The target was ribosomal silencing factor RsfS from Neorickettsia.

Target sequence: MESEIVSLILEKLSKHKGDDIKVYGGRGMTGCMIVASSESHKQVKVLANFIVDLIREHGFFCKLEGYDSANWILIDMGEVMVHLFKNDVREYYEVDKLWS

Starting minibinder: MELSPETERLRRYLEREFPRKRGLVAEAYRRLEGRFPTEEEAAEVLSRVIQRLAILAEFGRENGFSPETRVRYARRRIELVIERLAR

Computed backbone of the complex, before any changes:
Amino acid sequence: MESEIVSLILEKLSKHKGDDIKVYGGRGMTGCMIVASSESHKQVKVLANFIVDLIREHGFFCKLEGYDSANWILIDMGEVMVHLFKNDVREYYEVDKLWS
Amino acid sequence: MELSPETERLRRYLEREFPRKRGLVAEAYRRLEGRFPTEEEAAEVLSRVIQRLAILAEFGRENGFSPETRVRYARRRIELVIERLAR
Repeated sequence: MESEIVSLILEKLSKHKGDDIKVYGGRGMTGCMIVASSESHKQVKVLANFIVDLIREHGFFCKLEGYDSANWILIDMGEVMVHLFKNDVREYYEVDKLWS
Repeated sequence: MELSPETERLRRYLEREFPRKRGLVAEAYRRLEGRFPTEEEAAEVLSRVIQRLAILAEFGRENGFSPETRVRYARRRIELVIERLAR
């Protein structure tokens, strides 16, 4: 999954004020995982909407899960996964830590 | 925290799928902590990583994620840890 779509996703998240945007992987044989978050469920949904629209406008398929509760929305493109969390959920589950 | 039977099956699957990863966990531990772990420390780190993934998968289940999606995320996460360590 190429840096082109990943770069566009990152730009869109930044433009719409996604918090603490991080990218994991995407350099070797492992696909890419993008993580961002927001303070409110409403904003998590807004970010998800922008990202799904962007992906589909560029001709890619994605599977969207977790939208209704918006504690954790996953947009799965296969090689690229975009994870959008509510801020407190991201912190509570220590999403960004590799081990503890 | 108690995990559902589905999530316990995922945890056990991950433990079977990644048994050789203790060496890679030991190297990651060394890079982060400045010394090699004992065998016990390496095993504990791997167990804690998998347990944390299981806890998050249980949250995903509660939030409506399909079983396939929970497995895909858990595998991707472990693979990313391994890829980082291989560098």

All structures and binding effects described here were computed, not measured.

The first mutant combined p.Val49Lys, p.Arg77Phe and p.Leu80Val. Val49 had grazed target Leu98, Arg77 had touched target Met33 and Leu98 and hydrogen-bonded to nearby backbone, and Leu80 had rested on target Tyr24, Thr30 and Met33. Computed binding went up, and this became the template. Phe77 added target Trp72, His83 and Trp99, Val80 traded Thr30 for Trp99, and Lys49 bonded to the target's C-terminal backbone. The largely nonpolar patch plausibly suited a ring, though no mutation was isolated.

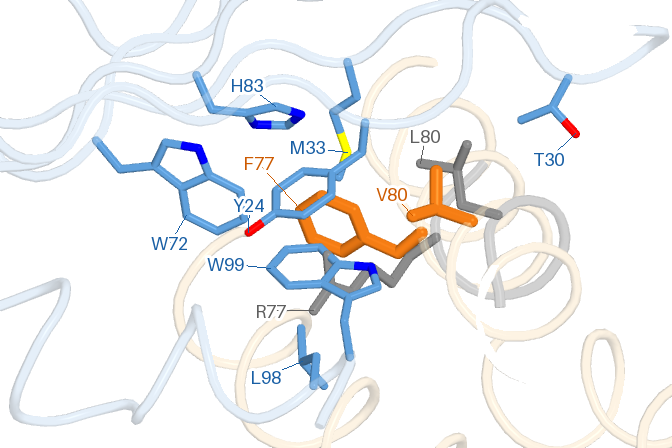
p.Arg77Phe and p.Leu80Val near target Met33, Trp72 and Trp99, with old side chains gray, new ones orange and target residues blue. Only one of the repeated predictions is pictured each time, with dashes for its possible hydrogen bonds; the discussion ignores those that don't recur across predictions.

The next mutant carried p.Phe59Arg in helix 2 and p.Phe65Trp in the following loop. Phe59 had contacted target Asn71, Trp72, Val89 and Tyr93, and Phe65 target Glu65, Gly66, Trp72 and Leu74. The pair was expected to reduce affinity sharply. No reliable complex emerged, so the cause was unclear, although arginine seemed ill suited to an aromatic patch.

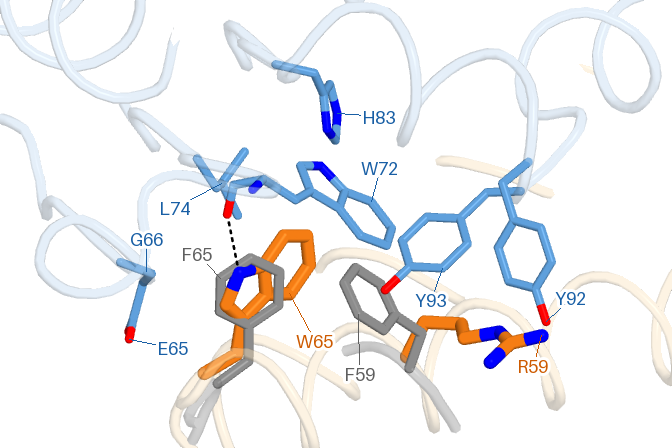
p.Phe59Arg and p.Phe65Trp beside target Trp72, Leu74 and Tyr93.

p.Phe65Trp was then combined with p.Ile50Val and p.Arg76Ala. Ile50 had no stable target contact, whereas Arg76 in helix 3 lay against target Gly31, Met33 and Met81 and bonded to the backbone of Cys32, Gly78 and Glu79. Computed binding fell steeply. The binder could not be placed with confidence; alanine's inability to form those bonds may have contributed.

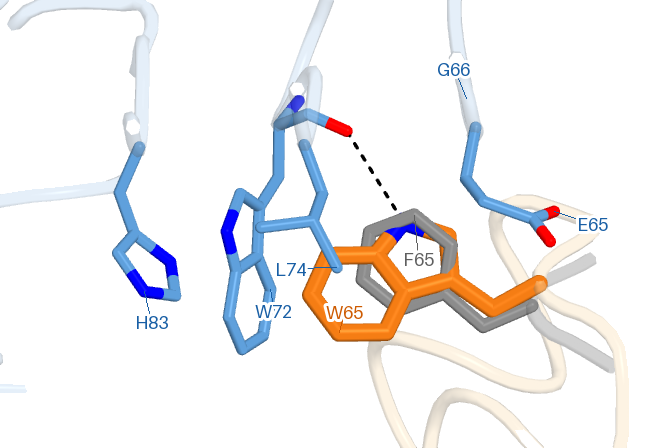
p.Phe65Trp near target Glu65, Trp72 and Leu74.

Another mutant paired p.Phe65Trp with p.Glu83Ser, replacing a helix 3 residue that touched target Thr30. A large reduction in affinity was predicted. The binding mode was again uncertain, and the recurring tryptophan was the natural suspect in this background.

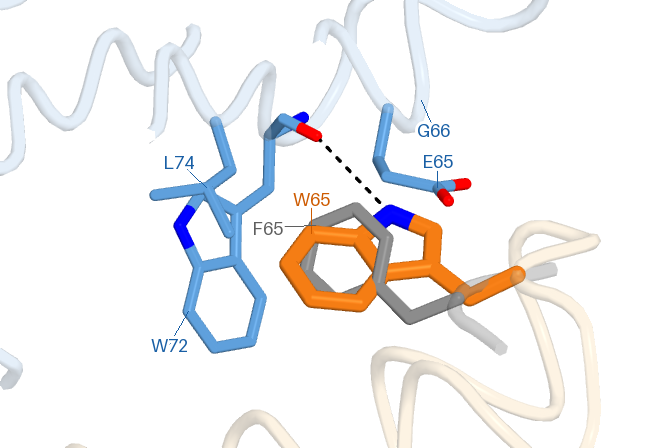
p.Phe65Trp with target Glu65, Gly66, Trp72 and Leu74.

p.Phe59Trp and p.Arg76Ile changed the ring beside target Trp72 and Tyr93 and the arginine that held the target backbone. Computed binding went far down. Trp59 retained only target Tyr93, while Ile76 preserved the packing but not the hydrogen bonds. Either loss could have mattered.

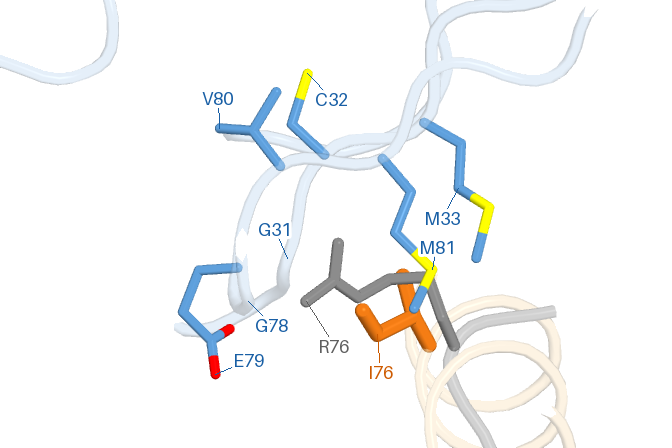
p.Arg76Ile near target Cys32, Gly78, Glu79 and Met81.

In the p.Lys49Glu and p.Arg84Lys mutant, the replaced Lys49 had bonded to the backbone of target Lys97, Leu98 and Ser100, and Arg84 had lain against target Tyr24 and Trp99. These mutations were expected to reduce affinity greatly. Glu49 made no lasting contact, probably because a carboxylate cannot donate hydrogen bonds to carbonyls. Lys84 left both rings for target Ser100.

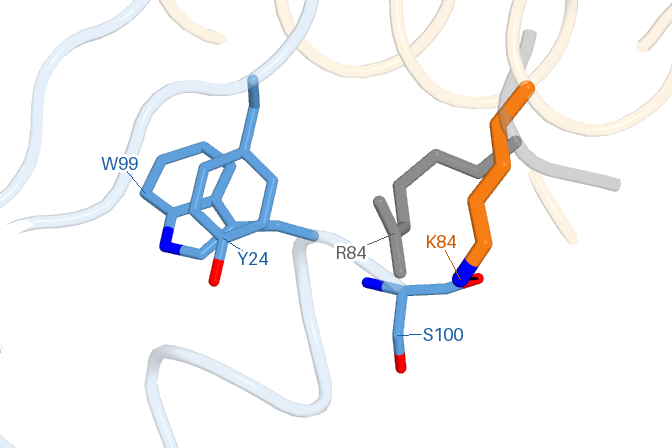
p.Arg84Lys with target Tyr24, Trp99 and Ser100.

p.Ser66Asp and p.Tyr73Arg followed. Loop residue Ser66 had hydrogen-bonded to target Glu65, and Tyr73 in helix 3 had contacted target Trp72, Leu74 and His83. Computed binding dropped heavily. Asp66 formed a salt bridge with target Lys63 but sat close to the like-charged Glu65, and Arg73 lost Leu74. Repulsion and a charge on a largely nonpolar surface were both plausible causes.

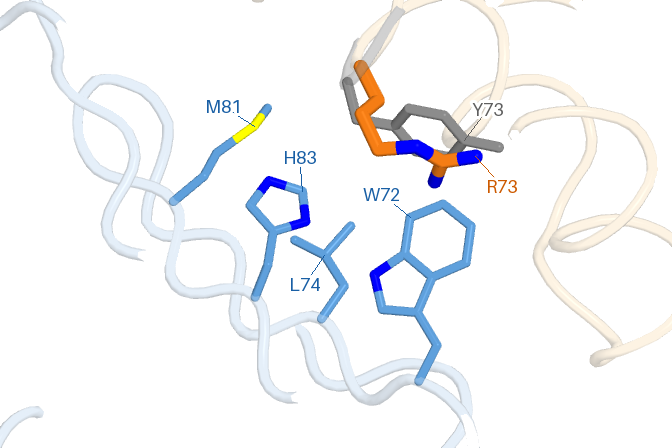
p.Tyr73Arg near target Trp72, Leu74 and His83.

p.Arg52Ala and p.Arg72Gly replaced arginines that formed salt bridges with target Glu94 and Asp76, respectively; Arg72 also contacted target Gly78 and Met81. Affinity was expected to be much lower. Ala52 only brushed target Leu98, and Gly72 target Met81. Both bridges were gone, and glycine may also have destabilized helix 3.

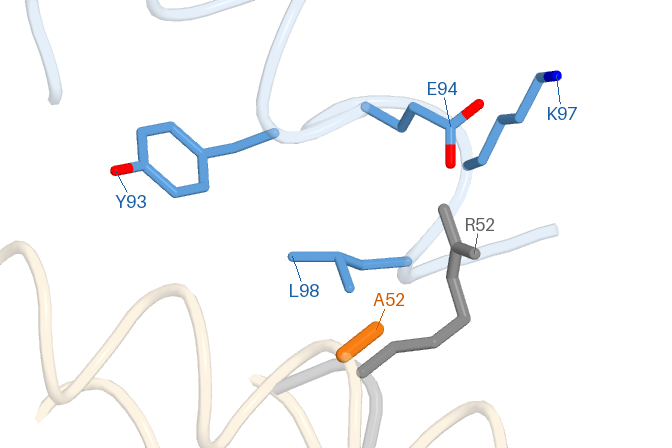
p.Arg52Ala beside target Glu94, Lys97 and Leu98.

The next mutations were p.Leu53Ile and p.Leu56Phe in helix 2. Leu53 had scarcely reached target Leu98, and Leu56 had sat against target Trp72, Tyr93 and Val95. The pair was expected to enhance affinity and was carried into the template. Ile53 remained marginal, while Phe56 added target Phe85 and Leu98, suggesting fuller hydrophobic packing.

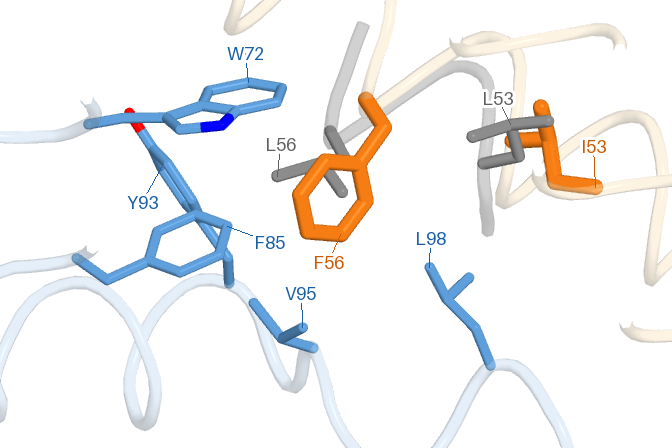
p.Leu53Ile and p.Leu56Phe near target Trp72, Phe85, Tyr93 and Leu98.

p.Glu41Asp, p.Arg52Met and p.Tyr73Val were tried together. Glu41 lacked steady contacts, Arg52 paired with target Glu94 and touched Lys97, and Tyr73 met target Trp72, Leu74 and His83. Computed binding held about level, and the template was kept. Asp41 stayed clear of the target, Met52 leaned on target Leu98, and Val73 exchanged Leu74 for Met81. Nonpolar packing apparently could stand in for the Glu94 bridge.

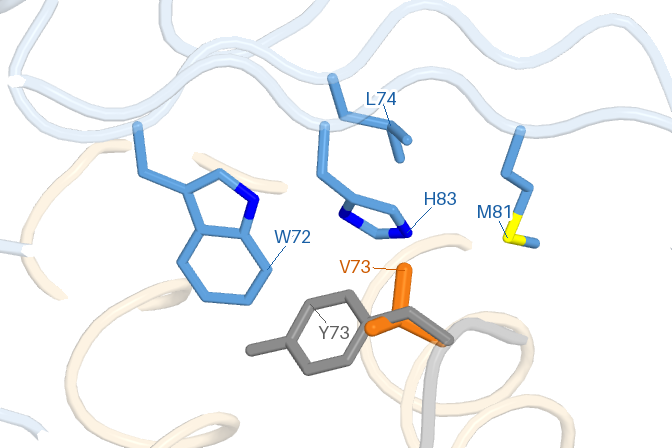
p.Tyr73Val with target Trp72, Leu74, Met81 and His83.

p.Arg9Glu and p.Ser47Arg, at positions without steady target contacts, accompanied p.Phe65Trp at the site beside target Trp72 and Leu74. Computed binding went down drastically. No trustworthy arrangement was found, which again cast suspicion on tryptophan in these surroundings.

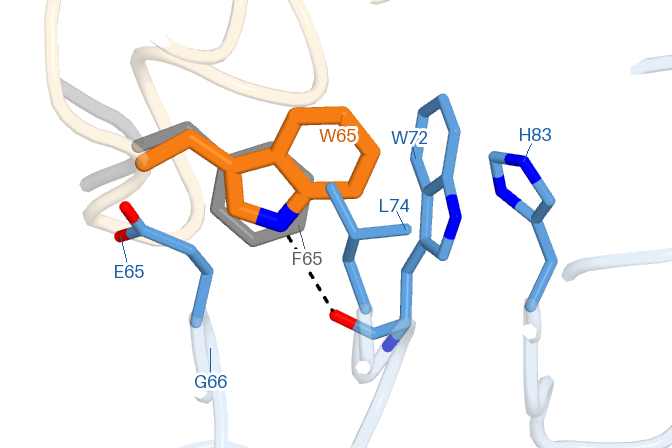
p.Phe65Trp near target Trp72, Leu74 and His83.

Another mutant carried p.Phe56Tyr, p.Arg76Leu and p.Glu83Asp. Phe56 had filled the target's patch around Trp72, Phe85 and Tyr93, Arg76 had held its backbone, and Glu83 had contacted its Gly25 and Thr30. The set was expected to reduce affinity. Tyr56 kept only target Val95 and Leu98, Leu76 packed without hydrogen bonds, and Asp83 shifted to target Met29. A poorly accommodated hydroxyl and the missing bonds were likely contributors.

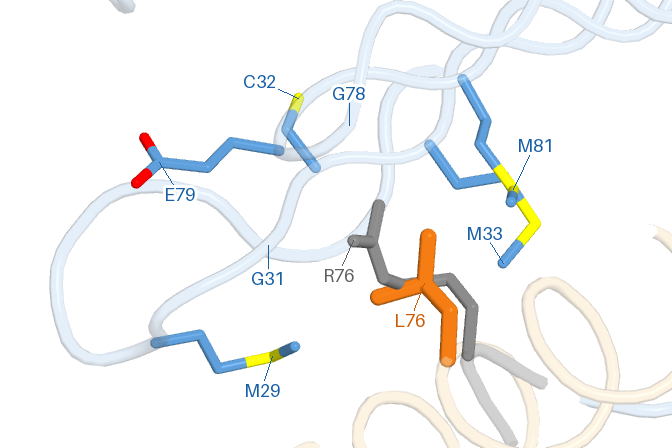
p.Arg76Leu near target Gly31, Met33 and Met81.

p.Phe56Leu, restoring the original residue, was combined with p.Phe65Trp and p.Thr69Ser. Phe56 and Phe65 had both contacted target Trp72, and Thr69 in helix 3 had hydrogen-bonded to target Glu65. Computed binding rose, making this the template. Leu56 retained target Trp72, Phe85 and Tyr93, Ser69 kept the Glu65 bond, and Trp65 gained a hydrogen bond to the Trp72 backbone. Every earlier Trp65 mutant had contained Thr69, so the smaller serine may have made room for the indole, although this was not tested separately.

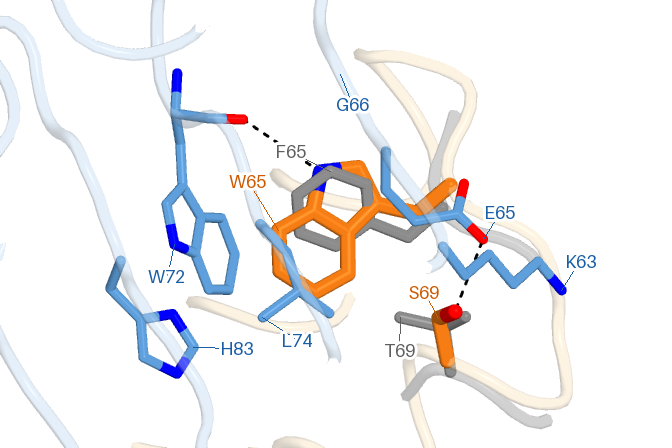
p.Phe65Trp and p.Thr69Ser beside target Glu65, Trp72 and Leu74.

p.Tyr13Glu, p.Arg48Glu and p.Arg84Glu came next. Of the old residues, only Arg84 steadily touched the target, at Tyr24 and Trp99. A steep fall in affinity was predicted. Glu84 gained bonds to target Gly25 and Arg27 but lost Trp99, and helix 2 shed several contacts. Those losses, or the added negative charge, may have outweighed the new bonds.

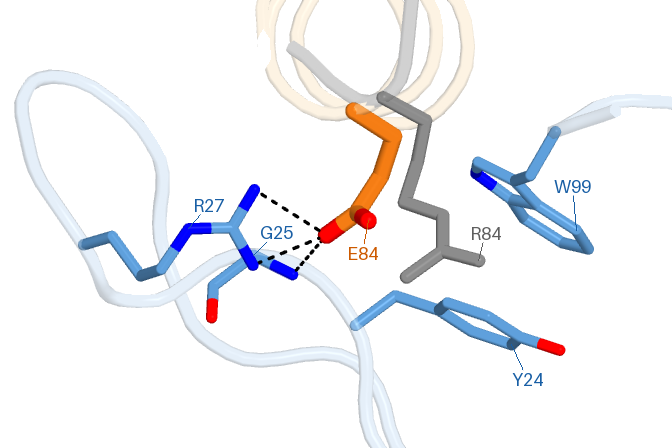
p.Arg84Glu with target Tyr24, Gly25, Arg27 and Trp99.

p.Arg76Phe and p.Phe77Val replaced the backbone-binding arginine and the ring touching target Met33, His83, Val95, Leu98 and Trp99. Computed binding went down. Phe76 packed broadly but made no hydrogen bonds, and Val77 reached only target Met33 and Trp99, probably being too small for the site.

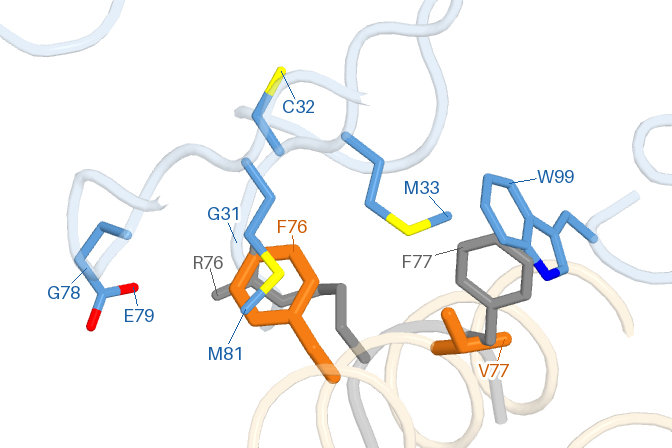
p.Arg76Phe and p.Phe77Val near target Met33, Met81 and Trp99.

p.Asn63Glu was paired with p.Tyr73Val. Asn63 in helix 2 had hydrogen-bonded to target Ser69 and Asn71, and Tyr73 had contacted target Trp72 and His83. Affinity was expected to stay much the same, so the template stood. Glu63 preserved both bonds and Val73 added target Leu74 and Met81, while Trp65 lost its backbone bond. Both positions appeared tolerant.

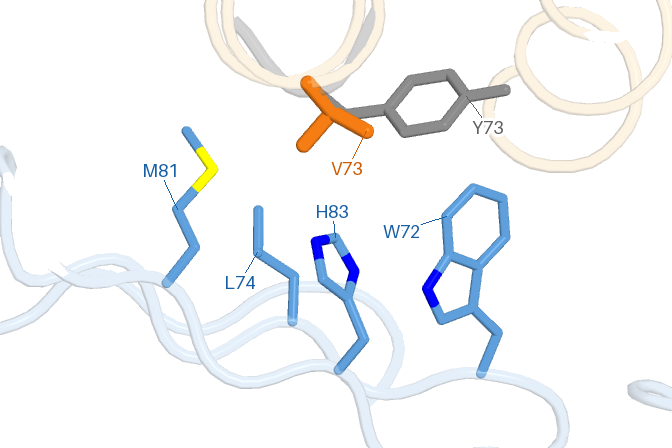
p.Tyr73Val beside target Trp72, Leu74, Met81 and His83.

The best design carried p.Val49Lys, p.Leu53Ile, p.Phe65Trp, p.Thr69Ser, p.Arg77Phe and p.Leu80Val. Its modelled interface was confident, and its computed binding was far above that of the start.

Final sequence: MELSPETERLRRYLEREFPRKRGLVAEAYRRLEGRFPTEEEAAEVLSRKIQRIAILAEFGRENGWSPESRVRYARRFIEVVIERLAR

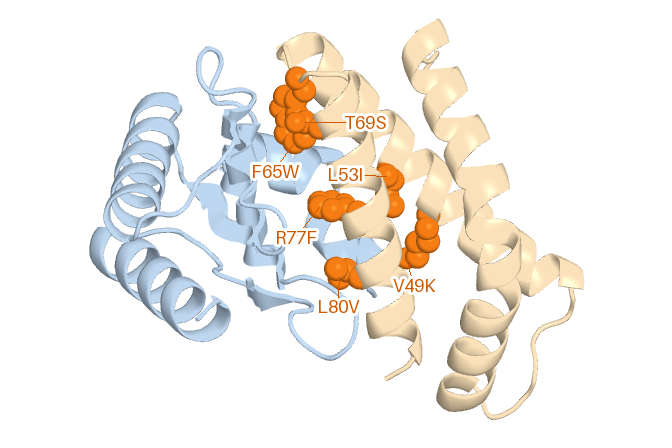
The final complex, with the target pale blue, the binder pale orange and side chains differing from the start as orange spheres.

Overall, the predictions favored hydrophobic coverage of the target's Met33, Trp72, Tyr93, Leu98 and Trp99. On the binder, this meant leucine or phenylalanine at 56, phenylalanine at 59 and 77, valine at 80, and tyrosine or valine at 73. Tryptophan at 65 was favored only alongside serine at 69.

Around that core, the predictions favored polar anchors: Arg76 and Lys49 bonding to target backbone, Arg72 pairing with target Asp76, Arg84 against target Tyr24 and Trp99, and Ser66 and Ser69 bonding to target Glu65. Position 52 accepted arginine or methionine, and 63 asparagine or glutamate.

Mutants with lower computed binding suggested avoiding any of the tested replacements for Arg76 or Phe59, acidic residues at 49, 66 or 84, arginine at 73, tyrosine at 56, valine at 77, glycine at 72, and Trp65 with Thr69. Because mutations always came in groups, each of these preferences remained an inference.